# Side-chain replacements in a minibinder against a DUF4367 protein

The target was a DUF4367 domain-containing protein from Lachnospiraceae.

Target sequence: MYKKGMVIFCVVLMLMGCKAANQAEESVSLESSIAISKDDFLEEMKEMFEQSDNTFSYEDANKSILEGERVNITLNDSENMQVYIYESSDKAIEDAKRISLDGFSYTKSEGDEGMTTTIDWIDNPHFYKIQNIMILYLGNDETILDILSDSFGEQIAGS

Starting binder: VEEVIFEVDFQGKAKVYVYDDRVRVEFFDPDGGAPMTMTWRGPNPEKLEEYIEEAVEYLEEVYQ

This is the structural model for those sequences.
Amino acid sequence: MYKKGMVIFCVVLMLMGCKAANQAEESVSLESSIAISKDDFLEEMKEMFEQSDNTFSYEDANKSILEGERVNITLNDSENMQVYIYESSDKAIEDAKRISLDGFSYTKSEGDEGMTTTIDWIDNPHFYKIQNIMILYLGNDETILDILSDSFGEQIAGS
Amino acid sequence: VEEVIFEVDFQGKAKVYVYDDRVRVEFFDPDGGAPMTMTWRGPNPEKLEEYIEEAVEYLEEVYQ
């Protein structure tokens, strides 16, 4: 039963103390001004996927072409995800704008010059974003895609 | 249409192609598992040397 998954996820992400126990709307406002902790987010993802009978492991990775701090995730020893953690929501938004709608290129421009990267992902990319975090899923598993869209909303780029 | 002026092999791992107006790098992201093609381009021909330096620095970081 996931019809309230986004609301529940937002509340769980803000449980770093007993701050907004009485008003969800005011807690959401505070959440929008605070960056989500890398460790808290990864533990929440782990719990979410393990409750759906998935194995979930993660390991820090070298920086990608994307500017966020990269973490590689393996689901069920076979499905691959990457998480990118940014200092702020604004930084994540800025980087997300650089990703093509189909998810296969990344462009940084400054005036008349720039750098464009074409990425030949080994499977179909699906990008999601929540606050200061970007998630990339490489694959087509409908159960994983449903979990991601229910939790994080419509993908922002991908095929 | 454009011809490569100069080509450099980076440690057997990546190729750097230099044109008169851009630098193109072909490499494999070892942690992301994807082939990548990066291109630096701009209107100022003096920047070409700067693009080469940026490309090499990036590859050194990737393949450390």
């Amino acid at each position: 039963m996931y019809k309230k998954g986004m609301v529940i996820f937002c509340v769980v992400l803000m449980l770093m103390g007993c701050k907004a126990a009485n008003q969800a709307e005011e807690s959401v406002s505070l959440e929008s001004s605070i960056a989500i902790s890398k460790d808290d987010f990864l533990e929440e993802m782990k719990e979410m996927f393990e409750q759906s009978d998935n194995t979930f492991s993660y390991e820090d990775a070298n920086k990608s072409i994307l500017e966020g701090e990269r973490v590689n995730i393996t689901l069920n020893d076979s499905e691959n995800m990457q998480v990118y953690i940014y200092e702020s929501s604004d930084k994540a938004i800025e980087d997300a704008k650089r990703i093509s709608l189909d998810g296969f290129s990344y462009t940084k421009s400054e005036g008349d010059e720039g750098m464009t990267t074409t990425i030949d992902w080994i499977d179909n990319p699906h990008f999601y974003k929540i606050q200061n975090i970007m998630i990339l899923y490489l694959g087509n598993d409908e159960t994983i895609l449903d979990i991601l869209s229910d939790s994080f909303g419509e993908q922002i780029a991908g095929s | 249409v454009e011809e490569v002026i100069f080509e450099v092999d980076f440690q057997g791992k990546a190729k750097v192609y230099v044109y008169d107006d851009r630098v193109r790098v072909e490499f494999f992201d070892p942690d992301g598992g994807a082939p990548m093609t990066m291109t630096w381009r701009g209107p100022n021909p003096e920047k070409l040397e700067e693009y080469i330096e940026e490309a090499v620095e990036y590859l050194e970081e990737v393949y450390q």

Every structure and effect described here was computed by a predictive model rather than measured.

1. The first mutant carried Y58F in the binder's helix, where tyrosine had rested against target I65. Its complex was predicted to be tighter than the starting design's. F58 reached target K63 and S64 as well as I65, while binder M36 gained contact with target I65 and binder E61 with target K63. Losing the hydroxyl probably let the ring settle more closely against this loop. This mutant became the parent, the best design so far and the base for further replacements.

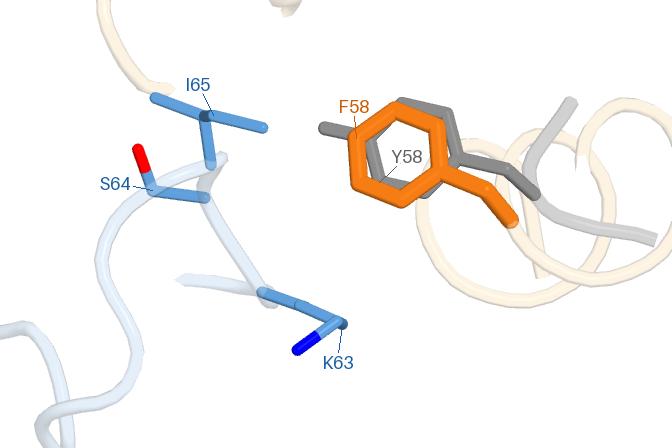
Y58F beside target K63, S64 and I65, with the old side chain gray, the new one orange and target residues blue. Only one of the repeated predictions is pictured each time, with dashes for its possible hydrogen bonds; some don't hold up in repeat predictions, and the text doesn't count them.

2. R41D and K47D replaced a strand arginine whose backbone bonded to target G114 and a helix lysine that formed a salt bridge with target E113. Predicted binding showed a large decrease from the parent. D41 barely reached G114, D47 put negative charge near E113, and the pose shifted, costing binder Y51 its hydrogen bond to E113. Repulsion was a plausible cause, though neither replacement was tried alone.

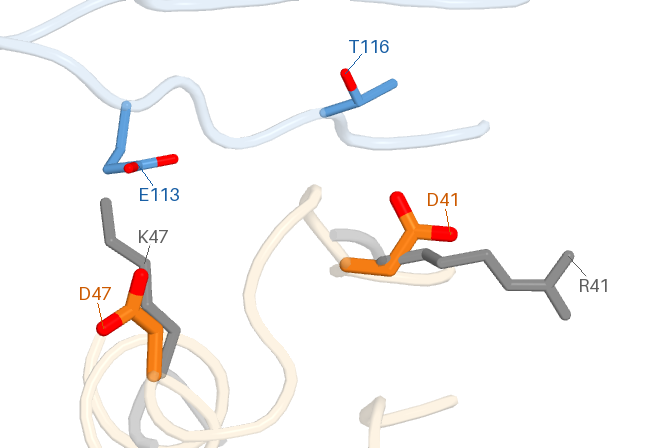
R41D and K47D near target E113 and T116, with the old binder overlaid on the new pose.

3. D31Q changed a loop residue that touched target A61 and hydrogen-bonded to target N62 and N72. Binding was expected to be weaker than the parent's. Q31 traded the bond with N62's backbone for one with target R70, the binder shifted, and its P35 lost a backbone bond to target D120. The longer side chain may have disturbed the strand pairing in this background.

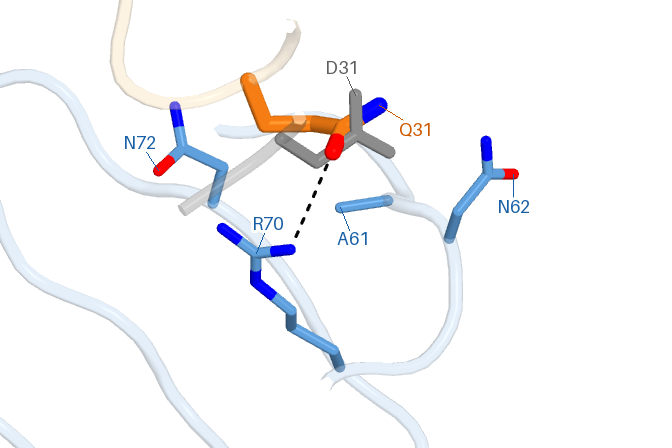
D31Q among target A61, N62, R70 and N72.

4. T39V altered a strand residue paired backbone to backbone with target T116. The mutant was predicted to keep about the parent's affinity, and was not carried forward. The pairing survived, and binder E61 gained a salt bridge to target K63. Valine, branched like threonine and well suited to strands, presumably served equally well where the backbone made the contact.

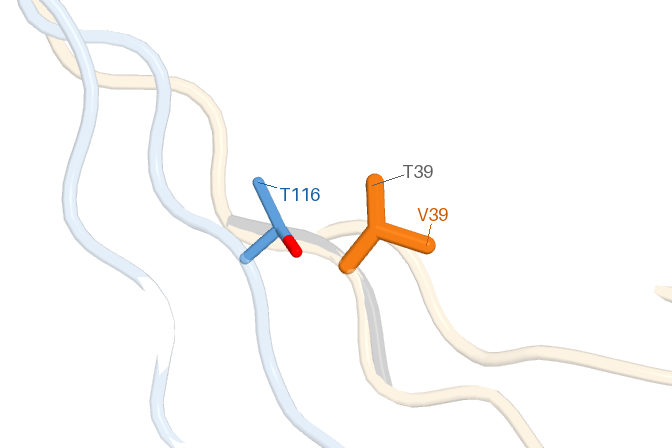
T39V opposite target T116.

5. K47R exchanged the helix lysine that paired with target E113. Modelled affinity stayed roughly level, and the parent was retained. Arginine made the same salt bridge, suggesting that either positive side chain sufficed.

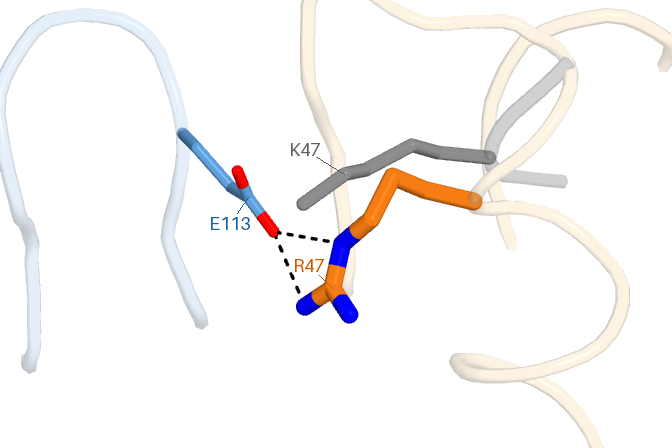
K47R beside target E113.

6. M36L and E61D replaced a strand methionine nestled against target I65, T117 and I119, and a helix glutamate lying against target K63. According to the model, the pair greatly decreased binding. L36 retained only I119, D61 scarcely reached K63, and binder P35 lost its backbone bond to target D120. Both shorter side chains may have lacked the necessary reach, but their effects could not be separated.

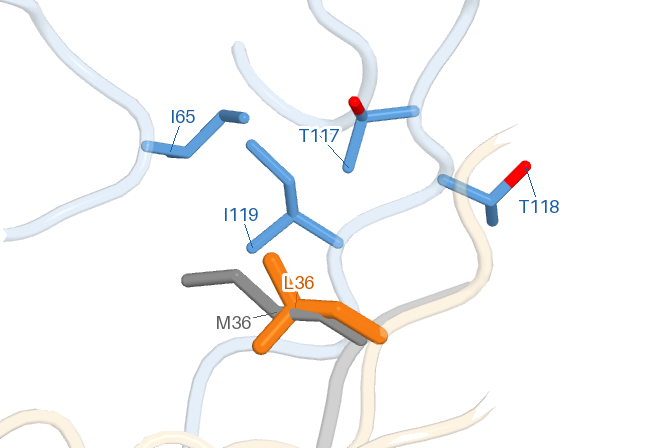
M36L with target I65, T117, T118 and I119.

7. M36I changed only that methionine, again in contact with target I65, T117 and I119 in the parent. The predicted complex was far looser. I36 merely grazed target I119 and D120, and the pose moved, with binder T37 replacing P35 as D120's backbone partner. Together with the leucine mutant, this suggested that the site needed methionine's long, flexible chain and that hydrophobicity alone was insufficient.

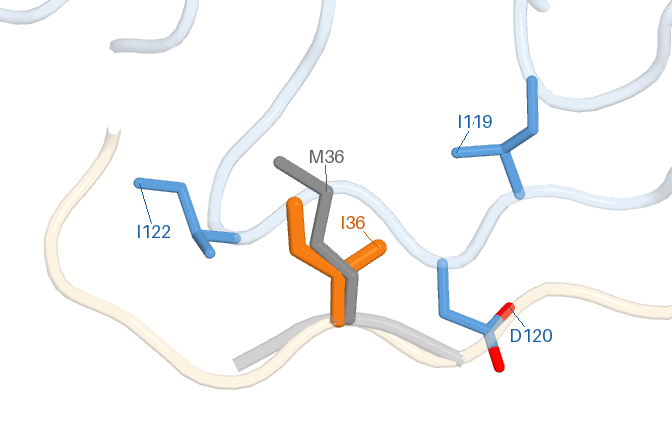
M36I near target I119, D120 and I122, with the old binder overlaid on the new pose.

8. G32Y replaced a loop glycine that only brushed target R70 and Q82. The computed change in binding was a decrease. Tyrosine lay against target N80, Q82, I122 and L138 and hydrogen-bonded to Q82, but the pose shifted. Binder D31 and P35 lost their bonds to target N62 and D120, and binder A34 left target W121. Making room for the ring apparently cost more than its contacts returned.

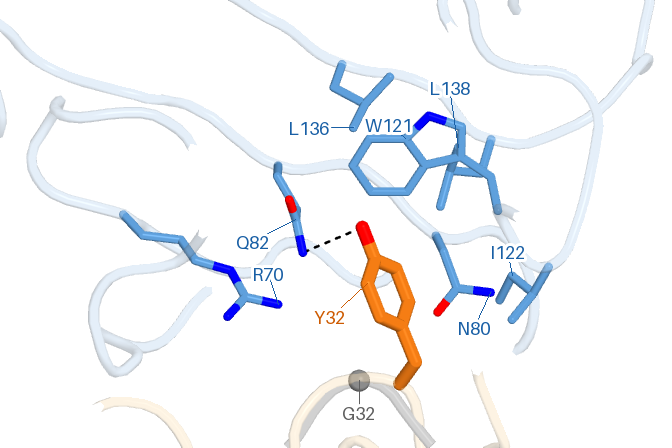
G32Y among target residues including N80, Q82, I122 and L138, with the old binder overlaid on the new pose.

9. D31Q was combined with W40F. The loop aspartate had contacted target A61, N62 and N72, and the strand tryptophan had leaned on target M115. Binding was expected to be stronger than the parent's. F40 stayed against M115, and this time Q31 kept the bond to N62's backbone while also packing against that residue. Because D31Q alone had hurt the same parent, the smaller ring appeared to make the difference, though whether it would help without Q31 remained unknown. This mutant became the parent, carrying Y58F, D31Q and W40F.

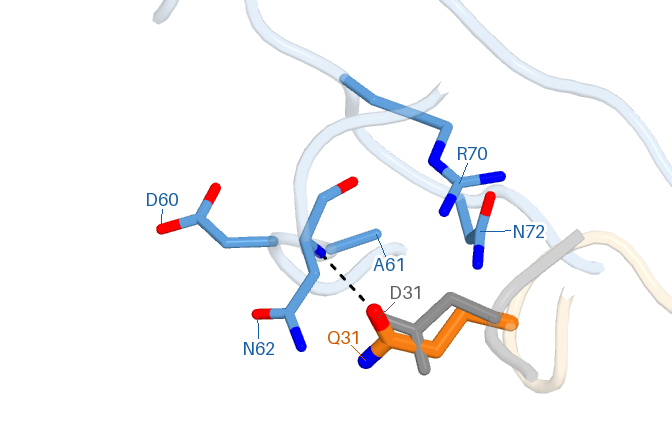
D31Q with target D60, A61, N62, R70 and N72.

10. V62A and Q64A trimmed two residues at the binder's C-terminal end, both bonded through their backbones to target N62. The mutant was predicted to lose affinity relative to the new parent. Both bonds persisted, so the contacts did not explain the loss.

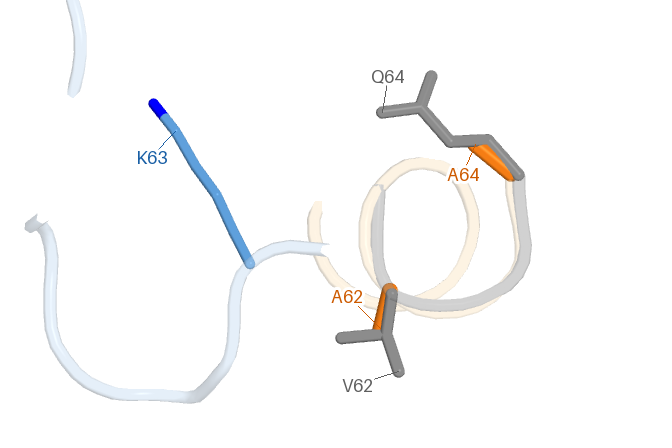
V62A and Q64A near target K63, with the old binder overlaid on the new pose.

11. G32A and T39V changed the loop glycine, which skimmed target R70, Q82 and L138, and the strand threonine paired with target T116. Predicted affinity stayed about level, leaving the parent in place. A32 met target W121 and V39 kept the pairing, while binder Q31 exchanged its bonds to target N62 and N72 for contacts with target R70 and N80. Gains and losses around the loop may have cancelled.

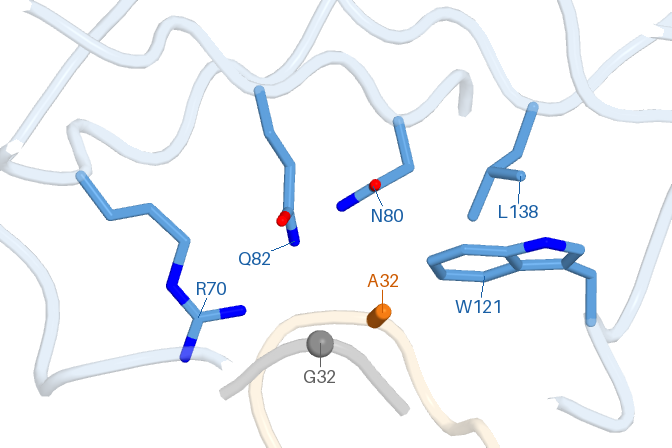
G32A among target R70, N80, Q82, W121 and L138.

12. F58W enlarged the helix ring that sat against target S64 and I65. In the model, it decreased binding sharply. Tryptophan touched both residues and target K63 too, but binder Q64 lost its backbone bond to target N62. The bulkier ring probably kept the end of the helix from seating well.

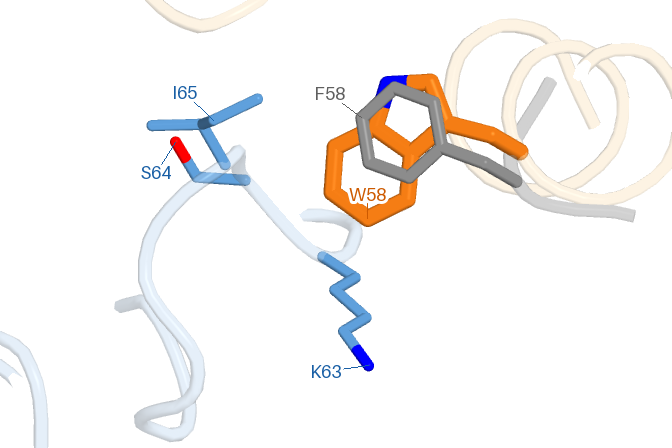
F58W beside target K63, S64 and I65.

13. P35A and K47R replaced a strand proline that both packed and paired with target D120, and the helix lysine bridging to target E113. The predicted complex was about as tight as the parent's, and neither replacement was kept. A35 preserved the backbone bond without the packing, and R47 preserved the salt bridge. New backbone bonds from binder G32 and G33 to target Q82 and I122 may have offset the lost packing.

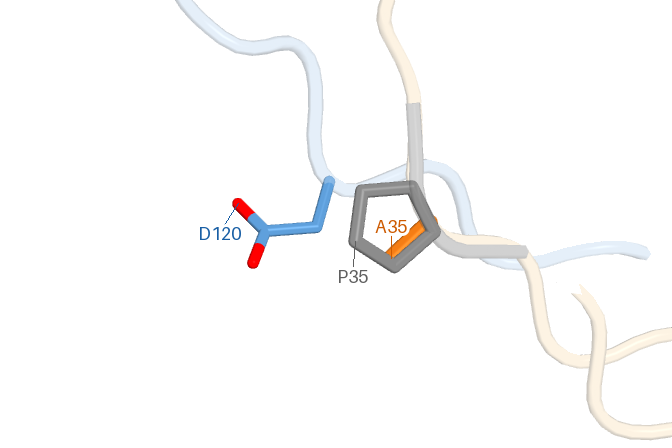
P35A opposite target D120.

14. F58Y returned a hydroxyl to the helix ring lying against target S64 and I65. Computed binding decreased relative to the parent. Tyrosine held only I65, binder M36 lost contact with that residue, and binder Q64 lost its bond to target N62. This mirrored the first mutant, supporting the inference that the hydroxyl fitted poorly here.

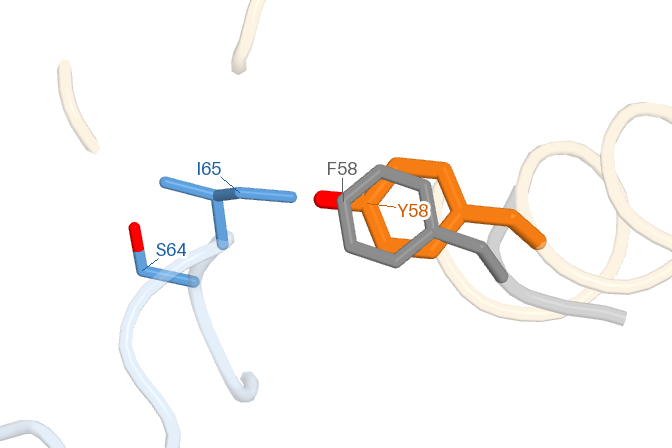
F58Y beside target S64 and I65.

15. Y51F removed the hydroxyl from a helix tyrosine that hydrogen-bonded to target E113. Binding was expected to be on par with that of the parent, which was retained. F51 packed against E113 instead, and binder F58 regained target K63. The hydrogen bond seemed dispensable, perhaps because binder K47 still paired with the glutamate.

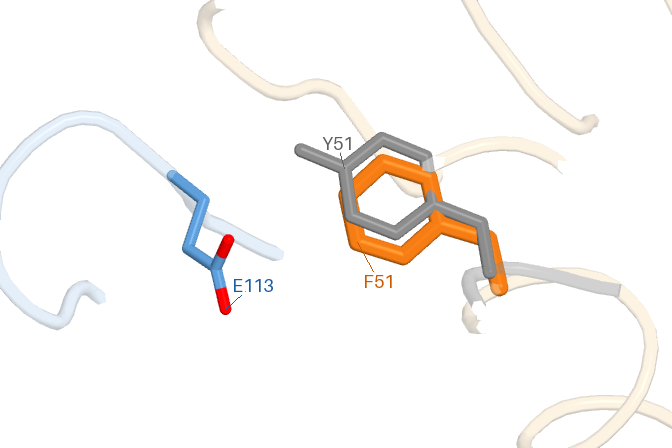
Y51F beside target E113.

16. K47R and Y63F altered two helix residues, the lysine paired with target E113 and a tyrosine in only glancing contact with target N62. The mutant was predicted to keep roughly the parent's affinity and was set aside. R47 maintained the salt bridge and F63 remained peripheral, which probably explained the lack of change.

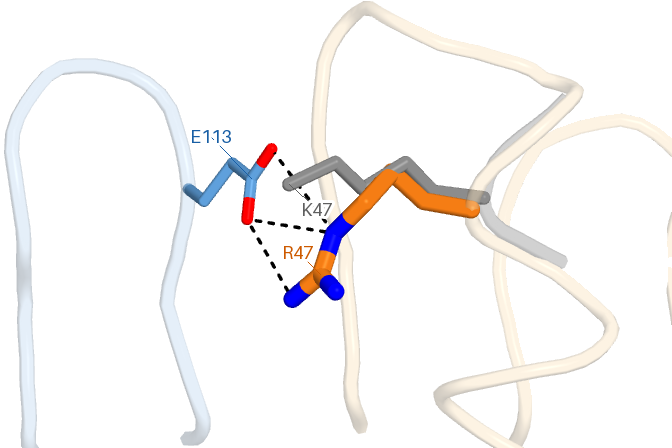
K47R with target E113.

17. F27Y and F40Q replaced two strand phenylalanines, the first hardly touching target I65 and the second resting on target M115. Modelled affinity fell far below the parent's. Y27 remained marginal to the interface, while Q40 only brushed target E113, G114 and M115. Lost aromatic packing against methionine was a likely reason, although an effect of F27Y could not be excluded.

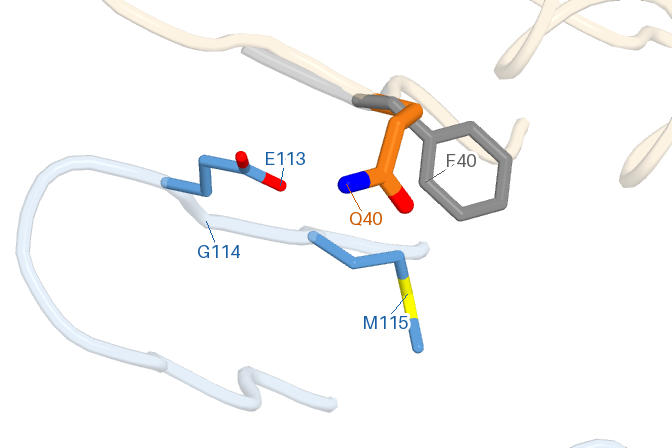
F40Q near target E113, G114 and M115.

The best design overall was mutant 9, carrying D31Q, W40F and Y58F. Its interface was modelled with confidence, and its predicted binding was far stronger than the starting binder's.

Final binder: VEEVIFEVDFQGKAKVYVYDDRVRVEFFDPQGGAPMTMTFRGPNPEKLEEYIEEAVEFLEEVYQ

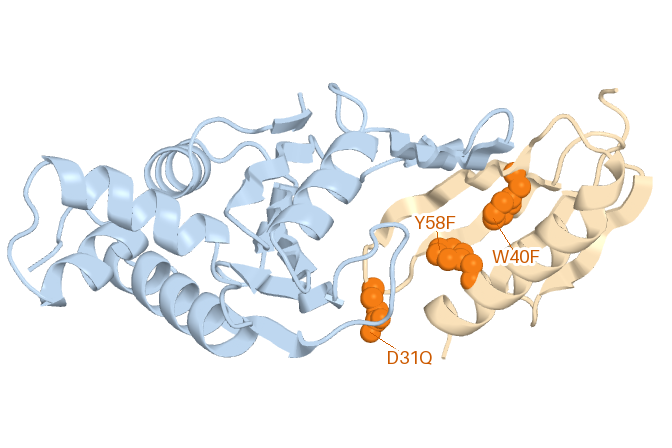
The whole final complex, with the target pale blue, the binder pale orange and the side chains changed by D31Q, W40F and Y58F as orange spheres.

The predictions favored a binder strand whose residues 35, 37, 39 and 41 paired through the backbone with target D120, T118, T116 and G114. Alongside it, they favored a flexible methionine at binder position 36 against target I65, T117 and I119, and phenylalanines at 40 and 58 against target M115 and I65. Binder position 47 accepted lysine or arginine opposite target E113, and glutamine at 31 was favored only in company with F40. Binder M38 packed against target M115 and T117, and binder D29 bridged to target R70, but neither was varied. Modest replacements at binder positions 35, 39, 51 and 63 were tolerated.

The predictions argued against branched side chains at binder position 36, tyrosine or tryptophan at 58, and a bulky ring at 32. They also disfavored three paired changes: acids at 41 and 47, alanines at 62 and 64, and a polar glutamine at 40 with tyrosine at 27. Added contacts did not raise predicted binding when they came with a shifted pose and disturbed strand pairing.